Antibody Fv design against a bacterial DUF6471 domain-containing protein

Target sequence, possibly a single domain of the protein: MSQDWERKVKGMLKAELKRRDVTYQQLAEKLAVIGVSETPENIANKISRGRFSAVFLVQCLEVIGVTNVRLD

Starting Fv, heavy and light variable domains: VH: EVKLVESGEGLVKPGGSLKLSCAASGFTFGTYWMSWVRQTPEKRLDWVAYILLSGTIKYYADTVKGRFTISRDNARNTLYLQMSSLKSEDTAMYYCTRLDLSKTTALHDVWGTGTTVTVSS VL: DIVMTQSQKFMSTSVGDRVSVTCKASQNINSRLAWYQQKSGQSPKVVIYSASNRFSGVPDRFTGSGSGTDFTLTISNVQSEDLAEYFCHQYSGVPQTFGGGTKLEIK

Backbone model:
């Protein structure tokens, strides 16, 4: 049950990163600007599991310039 | 062309208040973080505050926390800085800046011309 | 707060020379450093980002180097229009901080 939701959340974040051509290295650098310290390796682990917090998701979306997220 | 133009300059006594505005043009304002950076008479650059896309998340330098409020009106392409409890140390040229997140780093890639705030008795 | 130190406040040079402006961070900032140029009467402009990448439109004579805590902006073949003050800037944490500036004078 939770695997399907984890897969959906993972897919949402990965799609936005791909659309904007943002690597995990670049995402780590962008997150540092708002005081969020993450290694590219930790980012990869969090995203691959799909078990990251809602806070982490919003932080990632914010630093890559996403203003709207569609669930459909 | 991309422009940032500050206004609201003033001479204020200690403890006073002043509101600065920054008019943005030539770009999609709501997709950029915005910031205030000030330059003291000694030419030192001090970051003051920045504000994220929607305007709900804001960061302040410790020296202005509780006294200054950054805000934005995305419909009017305008950034604001409400200053209160002003001190002589707040005397500076205040710059409105844009933070471009499309690069590998967040840079102050556009600066306004600046507006002067003087706090003296 | 991360303190950025530019130990030289003033530097004099001549057209055609090579000059290096240094900046030291109080802790490791990796390569999260920018250099800004400010000419008299103007607002600052970014010259270098990520320690070594030239911003669009910046001449090849400007180069940035270093990582960690020690950073250098080098201007080769200095031109009269390079008369300005140069500031380093870290964006590794909150708050962002700037160096105290180095004013380059052309003889």
């Amino acid at each position: 049950m939770s695997q399907d939701w984890e897969r959906k959340v993972k897919g949402m974040l990965k799609a936005e990163l791909k659309r904007r051509d943002v690597t995990y290295q670049q995402l780590a650098e962008k997150l540092a600007v708002i005081g969020v310290s993450e290694t590219p390796e930790n980012i990869a682990n969090k995203i691959s599991r799909g078990r990251f917090s809602a806070v982490f998701l919003v932080q990632c979306l914010e630093v890559i310039g996403v203003t709207n997220v569609r669930l459909d | 062309e991309v422009k940032l133009v500050e206004s609201g300059e003033g001479l204020v006594k200690p403890g006073g208040s002043l509101k600065l505005s920054c008019a943005a043009s030539g770009f999609t304002f709501g997709t950029y973080w915005m910031s205030w950076v000030r330059q003291t008479p000694e030419k030192r650059l001090d970051w003051v505050a920045y504000i994220l896309l929607s305007g709900t998340i804001k960061y302040y330098a410790d020296t202005v926390k509780g006294r200054f409020t950054i805000s934005r009106d995305n419909a009017r392409n305008t950034l604001y800085l409400q200053m209160s409890s002003l001190k002589s140390e707040d005397t500076a040229m205040y710059y409105c800046t844009r933070l471009d997140l499309s690069k590998t780093t967040a840079l102050h890639d556009v600066w306004g011309t600046g507006t002067t705030v003087t706090v003296s008795s | 707060d991360i303190v950025m130190t530019q130990s030289q406040k003033f530097m004099s040079t001549s057209v055609g020379d090579r000059v290096s402006v240094t900046c030291k961070a109080s802790q490791n900032i990796n390569s999260r450093l920018a250099w800004y140029q400010q000419k008299s009467g103007q607002s600052p402009k970014v010259v270098i980002y990520s320690a070594s990448n030239r911003f669009s439109g910046v001449p090849d004579r400007f180069t940035g180097s270093g990582s960690g805590t020690d950073f250098t902006l080098t201007i080769s073949n200095v031109q009269s229009e390079d008369l300005a003050e140069y500031f380093c800037h870290q964006y590794s944490g909150v708050p962002q901080t700037f160096g105290g500036g180095t004013k380059l004078e052309i003889k």

The site centred on two helical stretches of the target, one bearing Ala32, Val33 and Ile34 and the other Glu62 and Val63, followed by a loop from Gly65 to Thr67. Heavy Trp33 spanned both stretches, heavy CDR2 reached the loop, and heavy CDR3 lay by target Lys30. Residues are numbered sequentially along each chain, not by an antibody scheme. All structures and binding effects here were computed and would need confirming by experiment. Each trial was built on and compared with the reference, meaning the best design up to that point.

Trial 1. Heavy L53R+A106G was combined with light R32M. Heavy Leu53 had rested on target Glu62, Gly65 and Thr67, with its backbone hydrogen-bonded to Glu62. Heavy Ala106 had touched target Val33, and light Arg32 target Ala32. The predicted binding outlook was positive, and this variant became the reference. Heavy Arg53 formed a salt bridge with target Glu62 and hydrogen bonds to the backbone of target Gly65 and Val66. Light Met32 lay against target Glu29, and heavy Gly106 only grazed target Val33. Heavy Thr105 gained contacts with target Lys30 and Val33, while two heavy CDR3 backbone bonds to Lys30 disappeared. Arginine's charge and reach plausibly suited an acid beside an exposed loop, although the three mutations shared the credit.

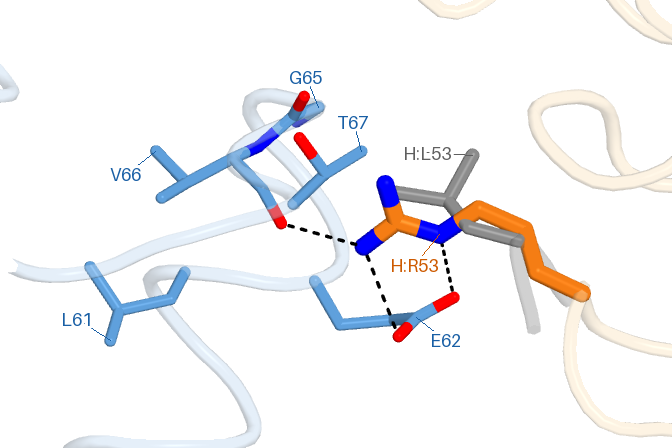
Heavy L53R near target Glu62, Gly65 and Val66, with the old side chain in gray, the new one in orange and target residues in blue. Here and below, any dashes link polar atoms that lie close in one sampled model; the description keeps to bonds found in a majority of the models.

Trial 2. Heavy L52N replaced a leucine that lay against target Glu62. The variant's modelled affinity seemed lower than that of the reference. Asparagine hardly reached Glu62, heavy Trp33 came off target Val33 and Val63, and heavy Tyr50 lost its hydrogen bond to the target Val33 backbone. New contacts from heavy Leu101 did not compensate. Leucine at heavy 52 may have helped seat the neighbouring aromatic rings.

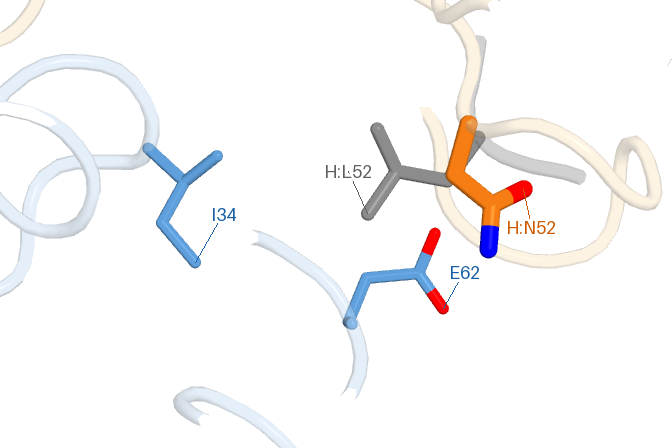
Heavy L52N with target Ile34 and Glu62.

Trial 3. Heavy R53N+T104E changed the arginine that held target Glu62 and the loop, along with a threonine that brushed target Lys30. The computed consequence for complex formation was a loss. Heavy Asn53 kept neither the salt bridge nor the loop hydrogen bonds, and heavy Glu104 sat near the like charge of target Glu29. Heavy Trp33 also lost contacts. Lost attraction and added repulsion could both have contributed.

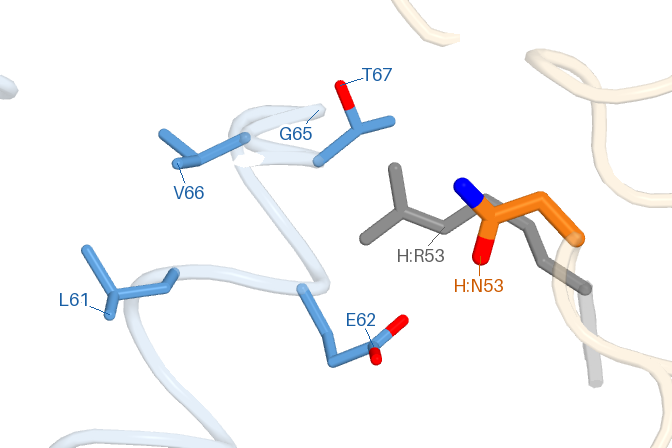
Heavy R53N with target Glu62, Gly65, Val66 and Thr67.

Trial 4. Heavy R53G+Y59W came with light Y91P. Heavy Arg53 had paired with target Glu62, heavy Tyr59 had covered target Ile34 and bonded to its backbone, and light Tyr91 had skimmed target Val33. What the mutations did, in essence, was reduce predicted binding. The complex could not be modelled reliably, so there were no new contacts to explain the result.

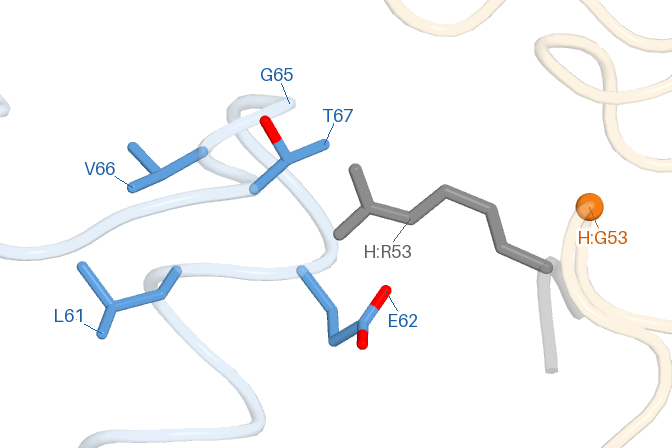
Heavy R53G with target Glu62 and the Gly65 to Thr67 loop.

Trial 5. Heavy R53G alone removed the side chain that engaged target Glu62, Gly65 and Val66. Were the binder to take on this mutation, the expected result would be a loss of binding. Glycine made only faint contact with Glu62. Heavy Trp33 lost its hydrogen bond to that residue and its contact with target Val33, as in trial 3, and heavy Leu101 left target Gly65. This suggested that the arginine both bound the target directly and steadied the residues around it.

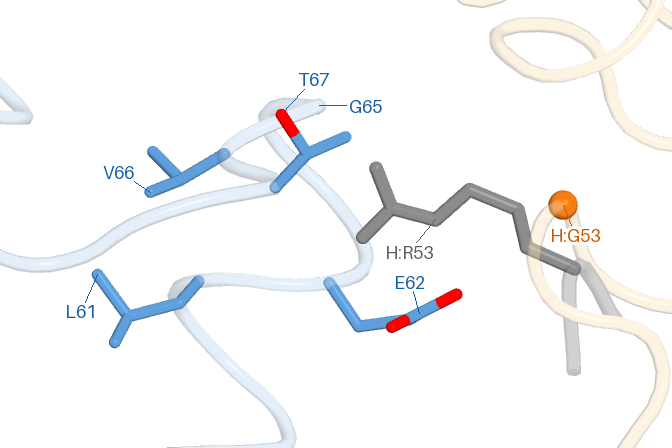
Heavy R53G with target Leu61, Glu62, Gly65 and Val66.

Trial 6. Heavy L101F enlarged a side chain that rested on target Gly65. The binding outlook was computed to be neutral, and the reference was kept. Phenylalanine lay on the same glycine, while heavy Arg53 lost its bond to the target Val66 backbone. The ring apparently found nothing that leucine had not already reached.

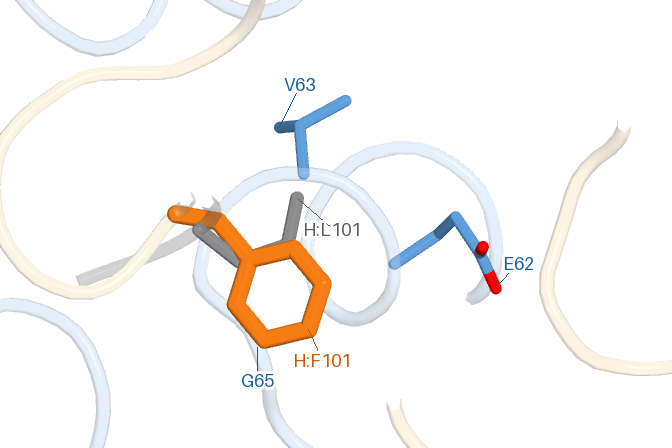
Heavy L101F with target Glu62, Val63 and Gly65.

Trial 7. Heavy Y59W was paired with light N30Q. The tyrosine had touched target Ile34 and bonded to its backbone, and the asparagine had touched and hydrogen-bonded to target Glu29. Compared with the reference, predicted affinity appeared lower. Heavy Trp59 stayed on Ile34 without the hydrogen bond, light Gln30 bonded to target Gln25 instead, and heavy Trp33 came off target Val33. Losing the tyrosine hydroxyl was a possible cause, but neither mutation was tested alone.

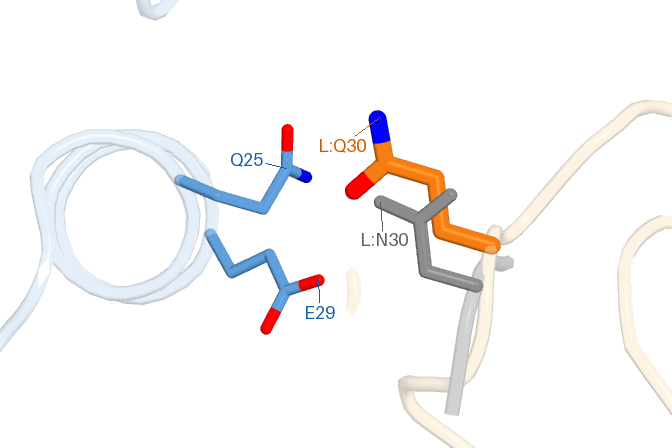
Light N30Q with target Gln25 and Glu29.

Trial 8. Heavy L52Y put an aromatic ring in place of the leucine against target Glu62. For complex formation, the predicted consequence was a large loss. No dependable binding arrangement emerged. Tyrosine may have been too bulky, and together with trial 2 this pointed to a position suited to a medium-sized nonpolar side chain.

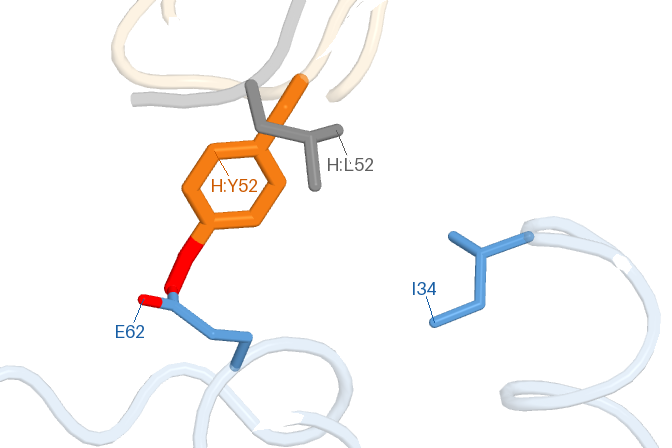
Heavy L52Y with target Ile34 and Glu62.

Trial 9. Heavy Y50S+T105K changed two residues that bonded to target backbone, the tyrosine at Val33 and the threonine at Val63. The threonine had also hydrogen-bonded to target Lys30 and lain against it and Val33. Basically, the pair sharply reduced modelled binding. The Fv could not be placed with confidence. A lysine beside target Lys30 might have been repelled, and serine might have left a gap where the ring had been, but these effects could not be separated.

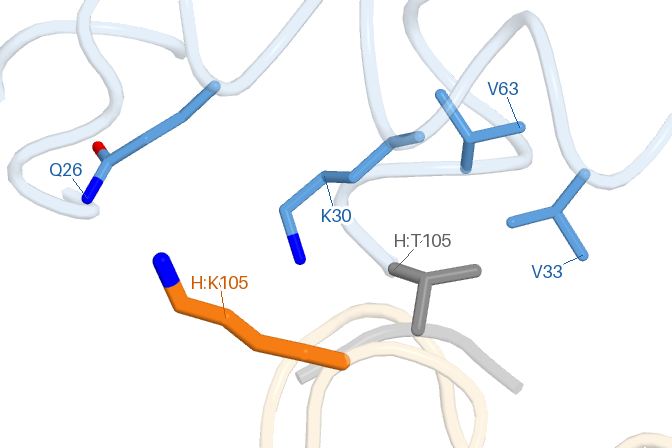
Heavy T105K with target Gln26, Lys30, Val33 and Val63.

Trial 10. Heavy K103R+T105N was combined with light N30G. Heavy Lys103 had no lasting contact, heavy Thr105 had engaged target Lys30, Val33 and Val63, and light Asn30 had bonded to target Glu29. Were the binder to adopt all three, binding would be expected to stay about the same, so the reference stood. Heavy Asn105 kept the Val63 backbone bond and touched both valines, though it no longer bonded to Lys30. Heavy Arg103 only brushed target Lys30, and light Gly30 made no regular contact. The lost bonds to target Glu29 and Lys30 seemed dispensable, at least in this combination.

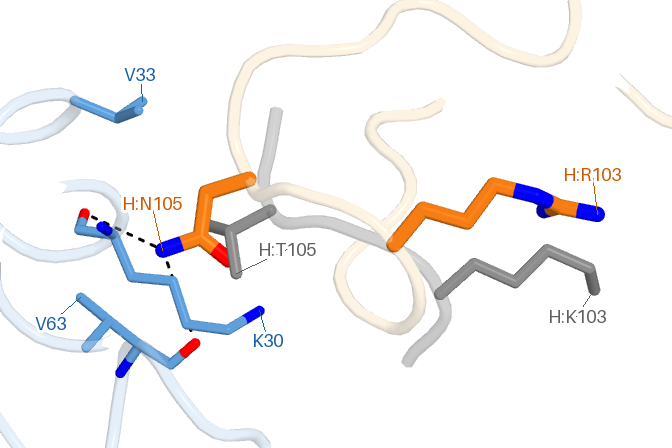
Heavy K103R+T105N with target Lys30, Val33 and Val63.

Trial 11. Heavy R53P came with light N53R+S92N. Heavy Arg53 had held target Glu62 and the loop, light Asn53 had no stable contact, and light Ser92 had lightly touched target Glu29, Ala32 and Val33. The predicted binding outlook was strongly negative. No trustworthy complex was obtained. Proline could not supply the salt bridge and may also have distorted heavy CDR2, although the light mutations could have added to the loss.

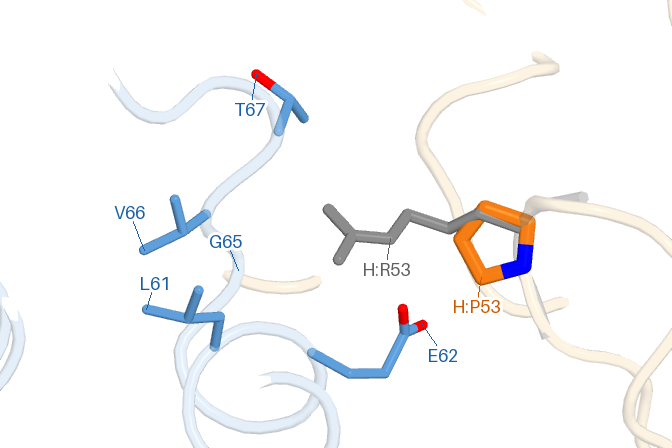
Heavy R53P, laid onto the earlier design's pose, with target Glu62, Gly65 and Val66.

Trial 12. Heavy W33F+L52N altered two residues that touched target Glu62. The tryptophan had also hydrogen-bonded to it and covered target Val33, Ile34 and Val63. The variant's computed affinity seemed to fall below that of the reference. The Fv shifted on the target, with heavy Phe33 touching only Ile34 and Glu62, and heavy Asn52 lying against Glu62. Phenylalanine's smaller ring and lack of an NH donor probably mattered, but heavy L52N had already been unfavorable alone, so the cost of W33F remained uncertain.

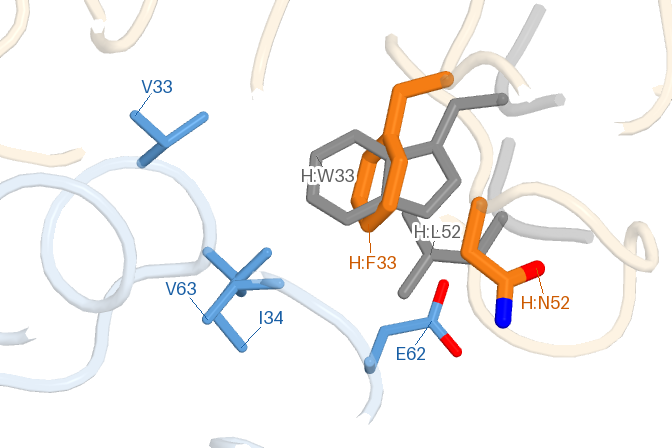
Heavy W33F+L52N with target Val33, Ile34, Glu62 and Val63.

Trial 13. Heavy T105I was paired with light G93R. The threonine had bonded to target Lys30 and the Val63 backbone, while the glycine had scarcely met target Ala32 and Val33. What the pair did was weaken predicted binding. Heavy Ile105 lay against target Lys30, Val33 and Val63 but made neither hydrogen bond, and light Arg93 added no firm contact. Since asparagine had kept the Val63 bond and been tolerated, the likeliest reading was that this backbone needed a polar partner, though the light mutation was not ruled out.

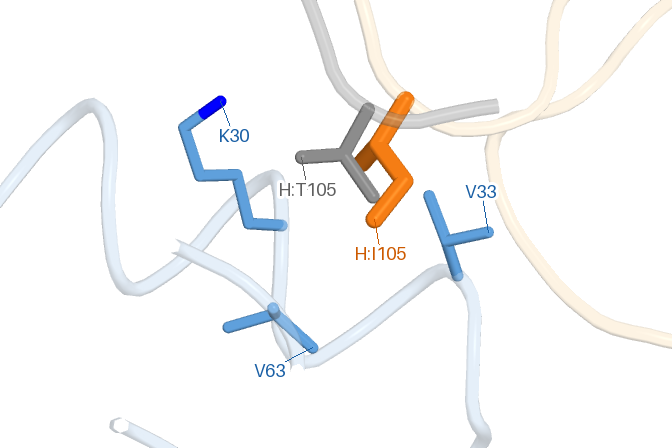
Heavy T105I with target Lys30, Val33 and Val63.

Trial 14. Heavy L101I+S102T changed the leucine on target Gly65 and a serine with no persistent contact. Were the binder to take on both, the predicted result would be better binding, and this variant became the reference. Heavy Ile101 stayed on Gly65 and added a backbone-to-backbone hydrogen bond with it. The backbones of heavy Thr102 and Lys103 bonded to target Lys30. Both new side chains were beta-branched, which may have held heavy CDR3 in a shape that presented its backbone to the target. Their separate contributions were unknown.

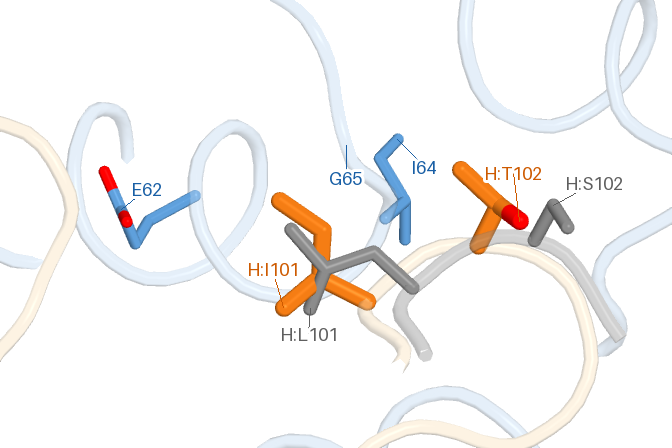
Heavy L101I+S102T with target Glu62, Ile64 and Gly65.

Trial 15. Heavy Y50F removed the hydroxyl from a tyrosine that hydrogen-bonded to the target Val33 backbone. Modelled affinity appeared higher than that of the reference, and the mutation was kept. Heavy Phe50 gave up the bond and settled against target Ile34. Nonpolar contact there was probably worth more than a hydrogen bond that required stripping water from a hydroxyl. Unlike the serine of trial 9, phenylalanine preserved the ring.

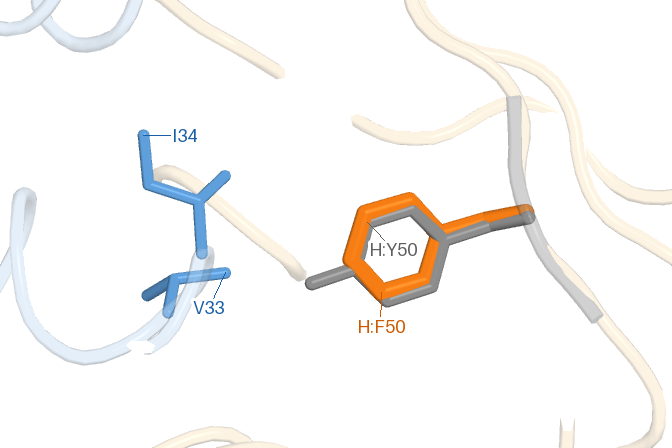
Heavy Y50F with target Val33 and Ile34.

The best design overall came from trial 15 and carried heavy Y50F+L53R+L101I+S102T+A106G with light R32M. It was predicted to bind far better than the starting Fv, and its interface was modelled with confidence.

Final Fv: VH: EVKLVESGEGLVKPGGSLKLSCAASGFTFGTYWMSWVRQTPEKRLDWVAFILRSGTIKYYADTVKGRFTISRDNARNTLYLQMSSLKSEDTAMYYCTRLDITKTTGLHDVWGTGTTVTVSS VL: DIVMTQSQKFMSTSVGDRVSVTCKASQNINSMLAWYQQKSGQSPKVVIYSASNRFSGVPDRFTGSGSGTDFTLTISNVQSEDLAEYFCHQYSGVPQTFGGGTKLEIK

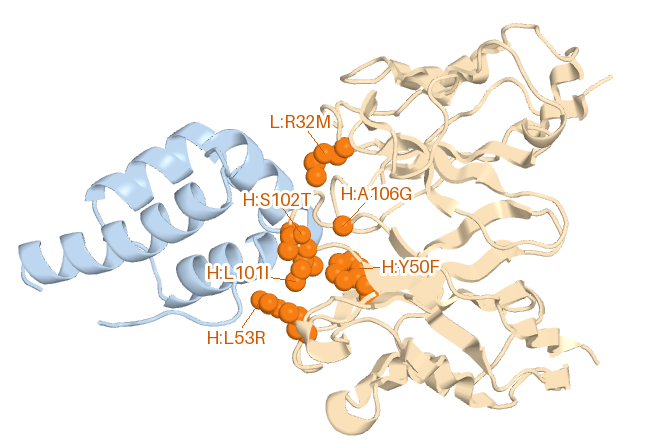
The whole final complex, with the target in pale blue, the binder in pale orange and the side chains that differ from the start as orange spheres.

The predictions favored a binder that covered target Val33, Ile34 and Val63 with nonpolar surface while giving polar partners to target Glu62 and the nearby backbone. The heavy chain carried most of this. It did best with tryptophan at 33 spanning both helical stretches, leucine at 52, and arginine at 53 reaching target Glu62 and the loop. Around target Ile34, the favored design had phenylalanine at heavy 50, tyrosine at heavy 59 and the unmutated light Val94. In heavy CDR3, the predictions favored the beta-branched pair Ile101 and Thr102, and a small, uncharged polar residue at 105 able to bond to the target Val63 backbone.

The clearest things to avoid were removing the arginine at heavy 53 and putting a small polar or bulky aromatic residue at heavy 52. On the weaker evidence of combined mutations, the predictions also disfavored a smaller ring at heavy 33, loss of the ring at heavy 50, tryptophan at heavy 59, an acid at heavy 104 near target Glu29, and a positively charged or purely nonpolar side chain at heavy 105.